The target was a right-handed beta helix domain-containing protein from Bacillota.

Target sequence, possibly a single domain of that protein: MAVINVTPQMDITALIASNNVNEGDILLLEEGIYFQAVNVSKNYIRIIAKGPGVILYGKGTLSAAFTLSDVTGVAIEGIKIRHYSNNGILIESGSGNRIIDNKINNMISDGIAVVSSSGNLVWKK

Starting minibinder: MNRYPILLANLFDGTIIILLSSDDDSDEPDAELFISINGGEPRKISRAEFKRLEAEIVAEFPD

Structure prediction before any mutation:
């Protein structure tokens, strides 16, 4: 298990897919504004805000802040998510994922969508 | 009436349980609290039952 510090300039989707991130690793997001749509491609990745100033911002054009497709054991915690054109977080065919203590505002559709999934928790703690 | 989702649990059998509050802060003393199962009509529940269910459900999803 490694803790990887992430800055707004880093491509999180690519980082997760790279050989630098292994299952069980924690991505600790530094405060700042991330203009990204993140696809989580590995199981057991924890994406955690380092402080209250971690904001994912879709500019009304990006579809979802986080898409969890066919992944297990992913955690997304403490992140502010704003202005995505579809969902803040989409779980599709996912299992055992946890979405905790996030603030999701101003989506066109549902803030969190869970499709064809089981064993997922969303909690506004 | 406003109902704010506080917890959504997608159980391992596919069941979806949603705990809701009439206030964005479920700890507000006057908040009315509800449960919905698989998209069914929300049913009002006591604060004691809400807190018990919340804790039991969260315990099913360990770190």
């Amino acid at each position: 298990m490694a803790v990887i510090n992430v800055t707004p300039q880093m491509d999180i989707t690519a980082l997760i897919a790279s050989n630098n991130v292994n299952e069980g690793d924690i991505l600790l997001l530094e405060e700042g504004i991330y203009f990204q749509a993140v696809n989580v491609s590995k199981n057991y990745i924890r994406i955690i805000a380092k402080g209250p100033g971690v904001i994912l911002y879709g500019k009304g054009t990006l579809s979802a802040a986080f898409t969890l497709s066919d992944v297990t054991g992913v955690a997304i915690e403490g992140i502010k998510i704003r202005h995505y054109s579809n969902n803040g977080i989409l779980i599709e065919s996912g299992s055992g994922n946890r979405i905790i203590d996030n603030k999701i505002n101003n989506m066109i559709s549902d803030g969190i969508a869970v499709v064809s999934s089981s064993g997922n928790l969303v909690w506004k703690k | 009436m406003n109902r704010y989702p506080i917890l959504l649990a997608n159980l391992f059998d596919g069941t979806i349980i949603i705990l809701l509050s009439s206030d964005d802060d479920s700890d507000e003393p006057d908040a009315e609290l509800f449960i919905s199962i698989n998209g069914g009509e929300p049913r009002k529940i006591s604060r004691a039952e809400f807190k018990r269910l919340e804790a039991e459900i969260v315990a099913e999803f360990p770190d």

Every structure and every rise or fall in binding described here was predicted by computation, and none was checked by experiment.

## Trial 1: Position 11

We began with L11F, on the binder's first strand, and predicted affinity increased. The leucine had made a backbone hydrogen bond to target G119, whereas the phenylalanine only grazed G119 and S118. Further along the strand, however, binder P5 and L8 gained contact with target I112, and binder I6 with target K124. So the benefit may have come from how the whole strand settled. L11F became part of the working design.

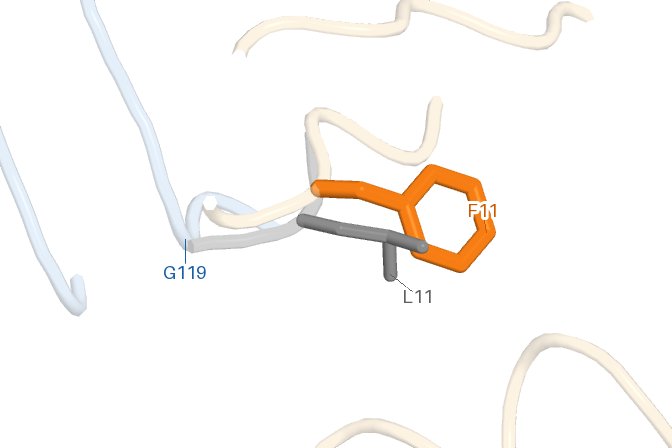
L11F beside target G119, with the old side chain in gray, the new one in orange and the target in blue. In every panel, a dashed line is a polar contact in that particular model; a bond that most other predictions lack is treated as absent in the text.

## Trial 2: Positions 6 and 58

Next came I6Y+V58Y, which ranked lower than the working design. On the first strand, Y6 kept the backbone hydrogen bond to target K124, but traded packing there for contact with W123 and K125, including a hydrogen bond to W123. On the binder's helix, Y58 still lay against target W123, reached L121 and hydrogen-bonded to R98. Notice that those new contacts looked attractive and did not explain the decline. Neither tyrosine was kept.

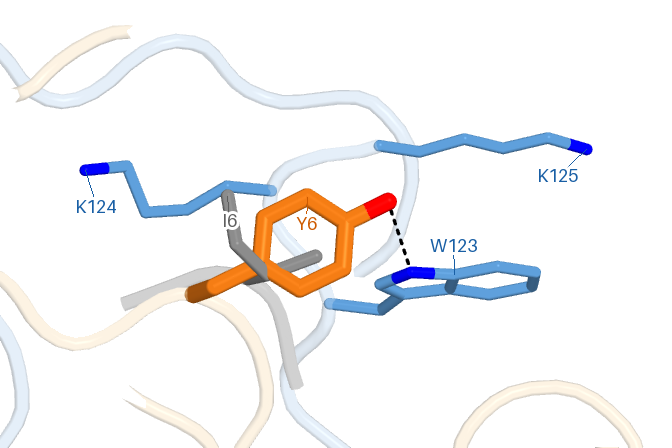
I6Y with target W123, K124 and K125.

## Trial 3: Positions 10 and 24

N10L+D24Q came out far behind in the prediction, and the binder could no longer be placed reliably. In the first strand, N10 had nestled among target V114, S117, S118 and N120, hydrogen-bonding to N120 and the serines' backbone. Loop residue D24 had formed a salt bridge with target K103. A leucine side chain cannot make hydrogen bonds and glutamine has no charge, so either edit could have done the damage. Both were dropped.

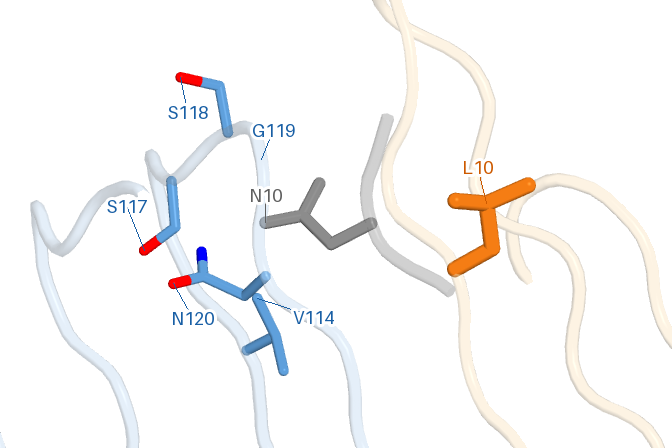
N10L laid onto the earlier design's pose, among target V114 and S117 through N120.

## Trial 4: Positions 8 and 54

With L8M+E54D, predicted affinity decreased sharply. Binder L8 had paired its backbone with target V122 and rested against I112, V114 and V122, while E54, on the helix, had touched and hydrogen-bonded to target W123. The variant gave no trustworthy complex and was discarded. Perhaps flexible methionine suited that hydrophobic patch less well, or the shorter aspartate fell short of the tryptophan.

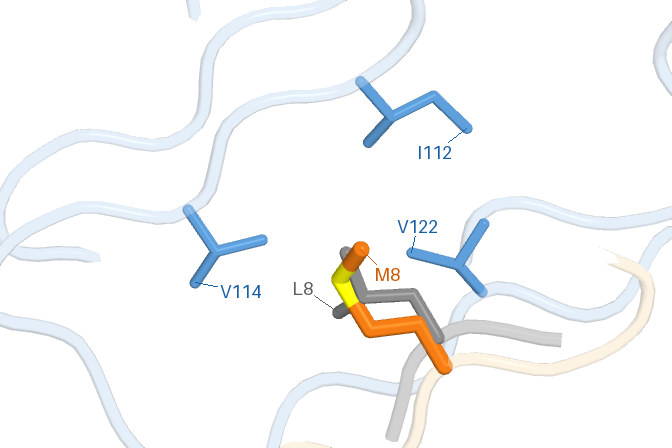
L8M with target I112, V114 and V122.

## Trial 5: Positions 7 and 54

L7F+E54I was predicted to be very harmful. Both original residues had met target W123: L7 from the strand, where it also touched target L121, and E54 from the helix. Phenylalanine may have crowded that spot, and isoleucine could not supply the glutamate's hydrogen bond. With no dependable bound structure, those remained guesses, and the working design stayed as it was.

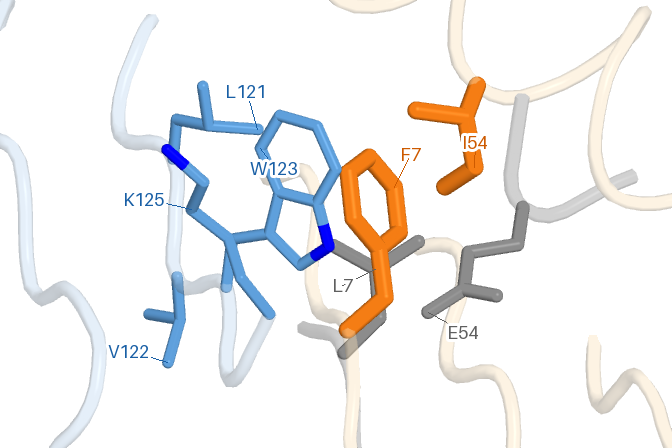
L7F+E54I near target L121, V122, W123 and K125.

## Trial 6: Position 14

The single edit G14Y ranked far lower. This glycine, in the binder's second strand, had no lasting contact with the target, yet replacing it left the binding arrangement uncertain. Lost contacts at that position could not be the explanation. Glycine fits tight spaces and allows unusual backbone angles, so a tyrosine may have disturbed the binder's own shape. The glycine stayed.

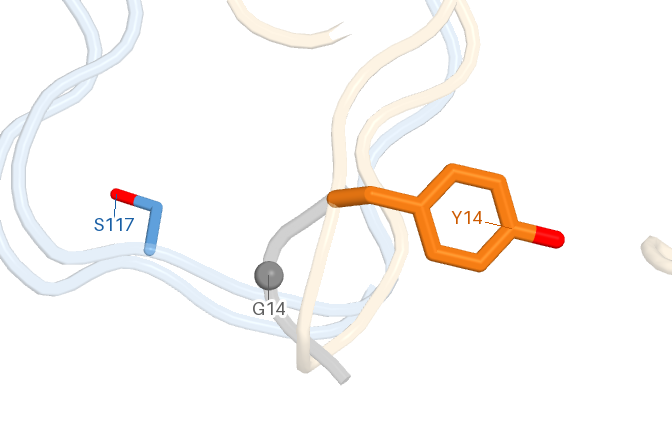
G14Y superimposed on the earlier design's pose, near target S117.

## Trial 7: Positions 39 and 55

G39K+A55K was predicted to be harmless, with no real gain. Neither the loop position, 39, nor the helix position, 55, engaged the target steadily before or after, which may be why the added charges were tolerated. Elsewhere, binder P5 lost contact with target I112, and binder I6 stopped leaning on target K124, at no evident cost. The lysines were not carried forward.

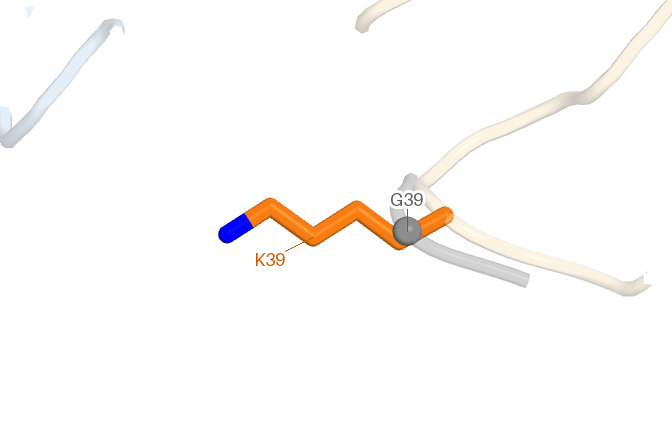
G39K, with no target residue close enough to be drawn.

## Trial 8: Positions 7 and 12

Predicted affinity decreased steeply with L7F+F12W, and no convincing complex emerged. Binder L7 had rested on target L121 and W123, and loop residue F12 on target S118 and G119. Both edits added bulk where there may have been little room. L7F had now appeared in two large losses, which made it a suspect, but it had company each time. The pair was set aside.

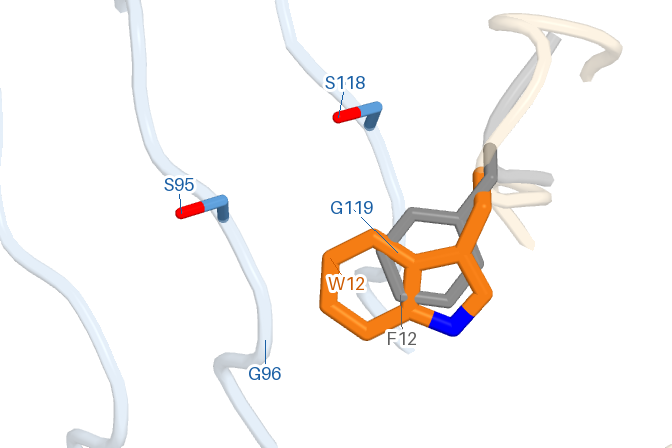
F12W with target S95, G96, S118 and G119.

## Trial 9: Positions 24 and 63

D24W+D63P came out ahead in the prediction. Both loop aspartates had formed salt bridges, D24 with target K103 and D63 with target R98. Now W24 lay against target K103 and K124, while P63, at the binder's very end, only brushed R98.

Why might a tryptophan suit lysines? Each lysine carries its charge on a long hydrocarbon stem, which a broad aromatic ring can cover. That was a plausible source of the gain, although the edits were not separated. Both entered the working design.

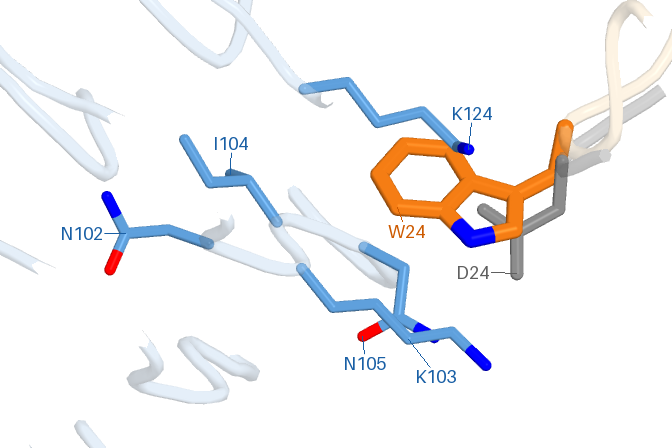
D24W with target N102, K103, I104, N105 and K124.

## Trial 10: Position 63

Changing that new proline, P63W, was predicted to be harmful. The tryptophan settled against target R98, which the proline had hardly reached. Aromatic rings often sit well on arginine, so the contacts did not account for the result. Here a fuller contact went with a poorer prediction, and P63 remained.

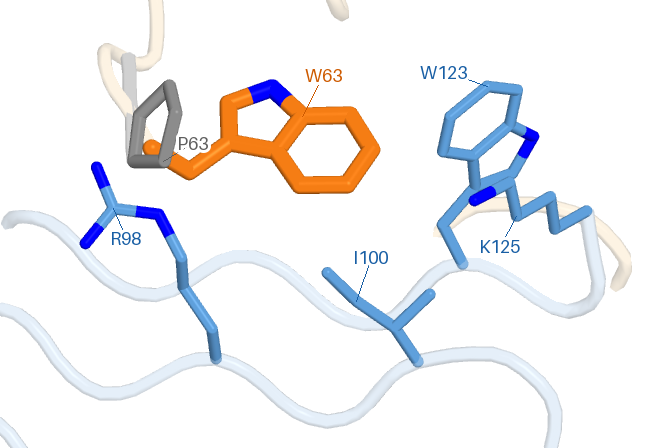
P63W with target R98, I100, W123 and K125.

## Trial 11: Position 30

D30T ranked lower than the working design. Neither aspartate nor threonine made a persistent target contact from this binder loop, so the interface offered no explanation. The edit may have acted through loop shape or overall charge. It was not retained.

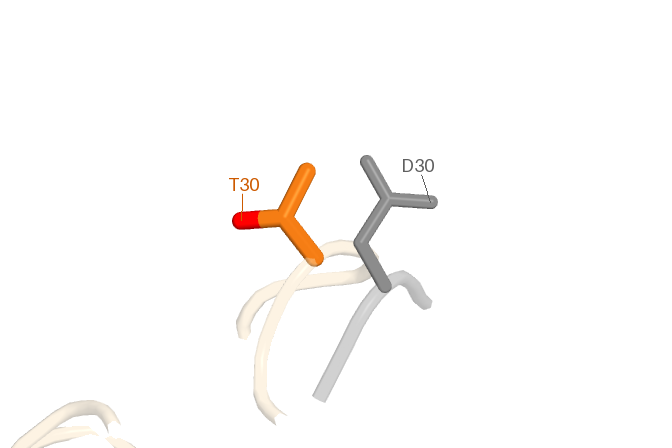
D30T, with no target residue near enough to show.

## Trial 12: Positions 7 and 61

For L7I+F61L, predicted affinity decreased greatly, and the binder's placement became unreliable. Strand residue L7 had contacted target L121 and W123. F61, in the loop after the helix, had covered target G119, N120 and L121, with its backbone hydrogen-bonded to target R98. Both replacements were still hydrophobic, which suggested that shape mattered around L121, though either edit could have been responsible. Neither was kept.

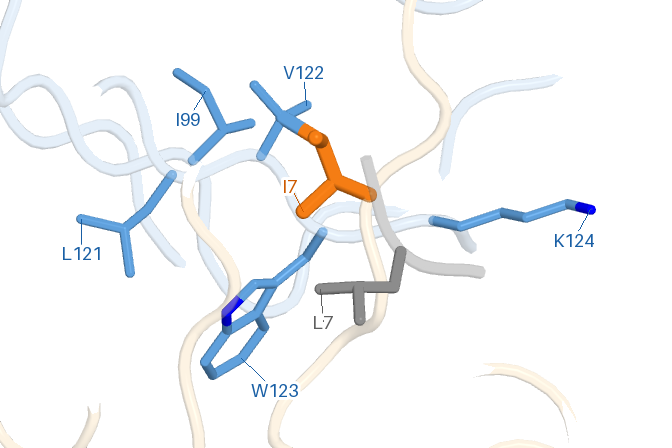
L7I with target I99 and L121 through K124.

## Trial 13: Position 10

N10F, on its own, came out far behind in the prediction. No credible bound arrangement remained, and this time the loss could be assigned to position 10. Asparagine's small amide had hydrogen-bonded to target N120 and to the backbone of S117 and S118. A phenyl ring offered those polar groups no partner and needed more space, a likely reason for the result. N10 stayed.

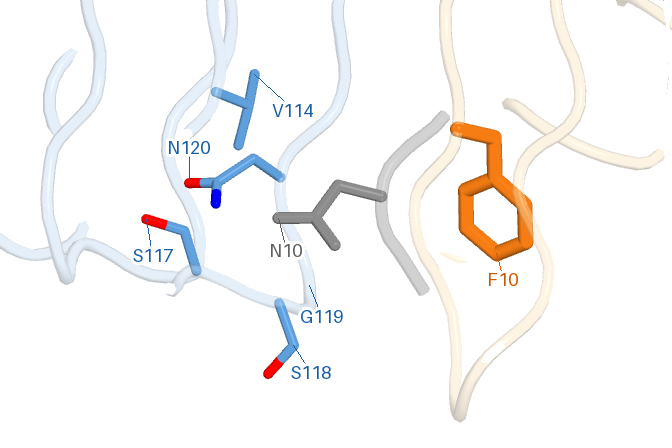
N10F among target V114, S117, S118, G119 and N120.

## Trial 14: Positions 10 and 24

N10T+W24E ranked far lower, though here there was a complex to inspect. T10 hydrogen-bonded to target G119 and N120 and still touched S118, but lost the bonds to the S117 and S118 backbone and the packing against V114, S117 and N120. E24 made a backbone hydrogen bond to target K124 in place of the tryptophan's contact with K103 and K124.

Binder F11 also lost its backbone bond to target G119, which the working design had regained by then. New contacts from binder L8 to target V122 and binder F12 to target S95 evidently did not compensate. Being small and polar may not have been enough at position 10, but W24E could have shared the blame. Both edits were dropped.

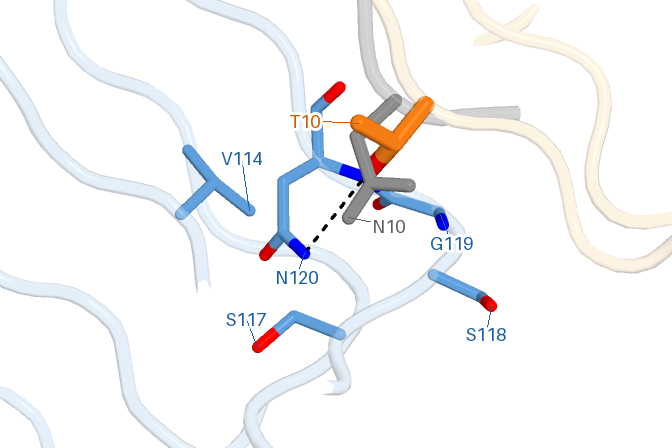
N10T with target V114 and S117 through N120.

## Trial 15: Position 12

F12L left predicted affinity about the same. From its binder loop, the phenylalanine had rested against target S118 and G119, and the smaller leucine only skimmed them. That suggested the ring's contact had been contributing little. The working design was unchanged by this trial.

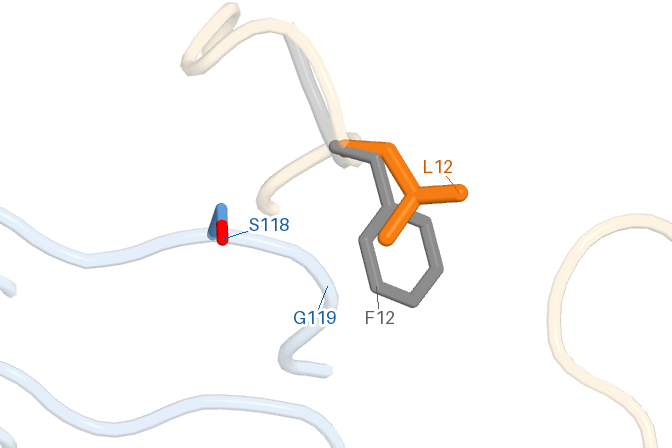
F12L beside target S118 and G119.

## Trial 16: Positions 12 and 33

The combination F12L+L33F was predicted to be helpful. L12 again made only glancing contact with target S118 and G119, and position 33, in the binder's third strand, had no stable target contact as either residue. Because F12L alone had been neutral, the comparison pointed to L33F, by itself or together with L12. The larger ring may have improved the binder's internal packing, but the interface did not reveal the reason. Both edits were carried forward.

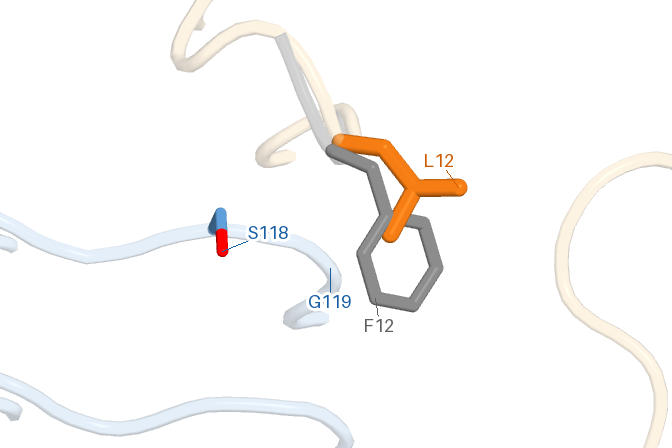
The F12L edit of F12L+L33F, with target S118 and G119.

## Trial 17: Position 9

A9G came out roughly level in the prediction. The alanine, in the binder's first strand, had lightly touched target N120 and L121, and glycine kept only a faint contact with N120. The methyl group appeared to matter little, even right beside the sensitive N10. The working design kept its alanine.

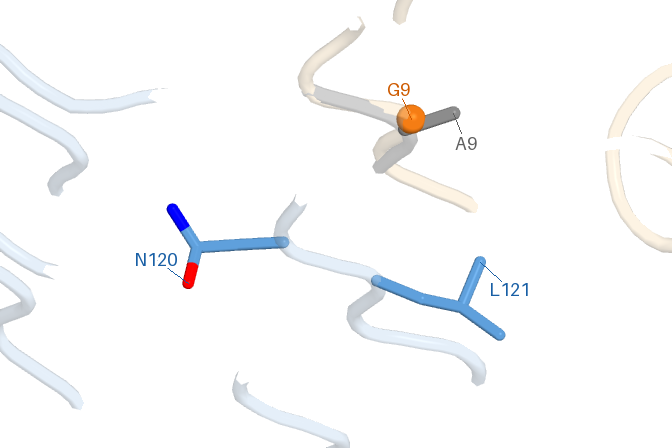
A9G next to target N120 and L121.

## Trial 18: Position 5

P5L ranked higher than the working design. The proline, early in the first strand, had sat against target I112, while the leucine just grazed V122 and K124. Binder L8 also shifted its packing from target I112 to V122, and the backbone of binder W24 gained a hydrogen bond to target K124. Proline restricts the backbone and often fits strands poorly, so replacing it may have let this one align better. P5L was adopted.

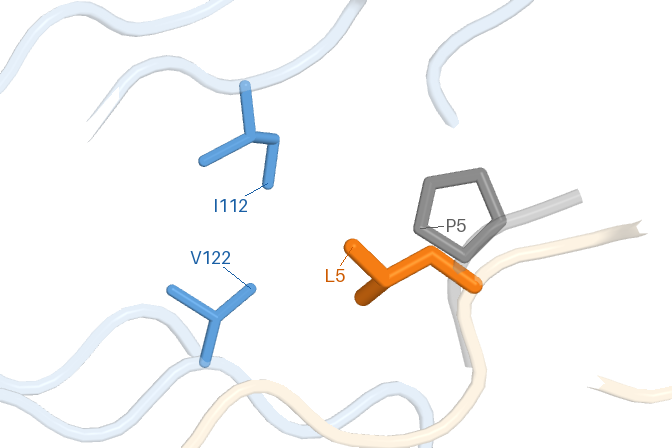
P5L with target I112 and V122.

## Trial 19: Positions 6 and 54

I6F+E54Y was predicted to be strongly harmful, leaving no well-defined complex. Binder I6 had lain against target K124 and paired with its backbone, and binder E54 had hydrogen-bonded to target W123. The new rings may have crowded this end of the interface, or the loss of the glutamate may have mattered more. Neither edit was taken up.

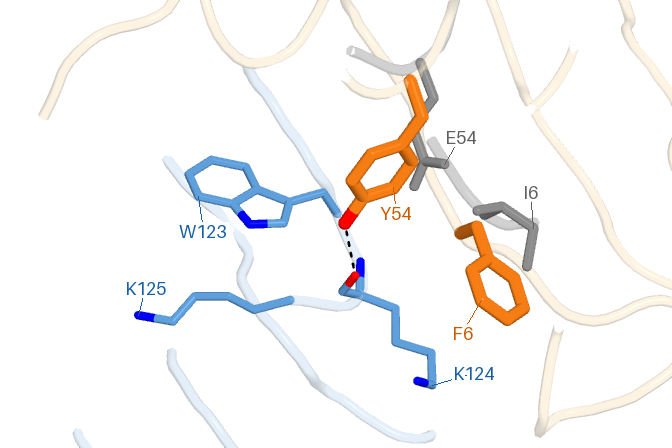
I6F+E54Y with target W123, K124 and K125.

## What this target wants from a binder

The best design was the one from trial 18, carrying P5L+L11F+F12L+D24W+L33F+D63P. It ranked far higher than the starting design, and its interface was predicted with confidence.

Final sequence: MNRYLILLANFLDGTIIILLSSDWDSDEPDAEFFISINGGEPRKISRAEFKRLEAEIVAEFPP

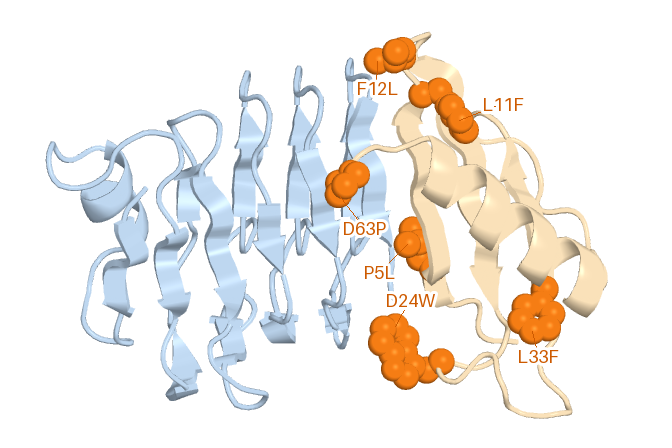
The whole final complex, with the target in pale blue, the binder in pale orange and side chains that differ from the start as orange spheres.

So what did the predictions favor? At the center was a binder strand paired with the target's backbone: I6 with target K124, L8 with V122, N10 with G119 and N120, and F11 with G119. The clearest side-chain preference was asparagine at position 10, whose amide reached the backbone of target S117 and S118. Aliphatic residues served alongside it, with I6 against target K124, L7 against L121 and W123, and L8 against V114 and V122. Binder I16 also met target V114.

Around that strand, the favored design held target W123 with a hydrogen-bonding glutamate at 54 and a compact valine at 58. Aromatic residues covered the flanks, W24 over target K103 and K124 and F61 over target G119 through L121, while the backbone of binder F61 and P62 bonded to target R98. The predictions also preferred leucine to proline at 5, and phenylalanine to leucine at 11 and, alongside L12, at 33, although those side chains made little or no target contact.

They argued against replacing binder N10, and against G14Y, D30T and P63W. Changes at binder positions 6, 7, 8, 54, 58 and 61 also fared poorly, even conservative ones, but that evidence came entirely from paired edits. Overall, the predictions favored preserving the closely fitted center and making changes around it, where extra contact alone was no guarantee of a gain.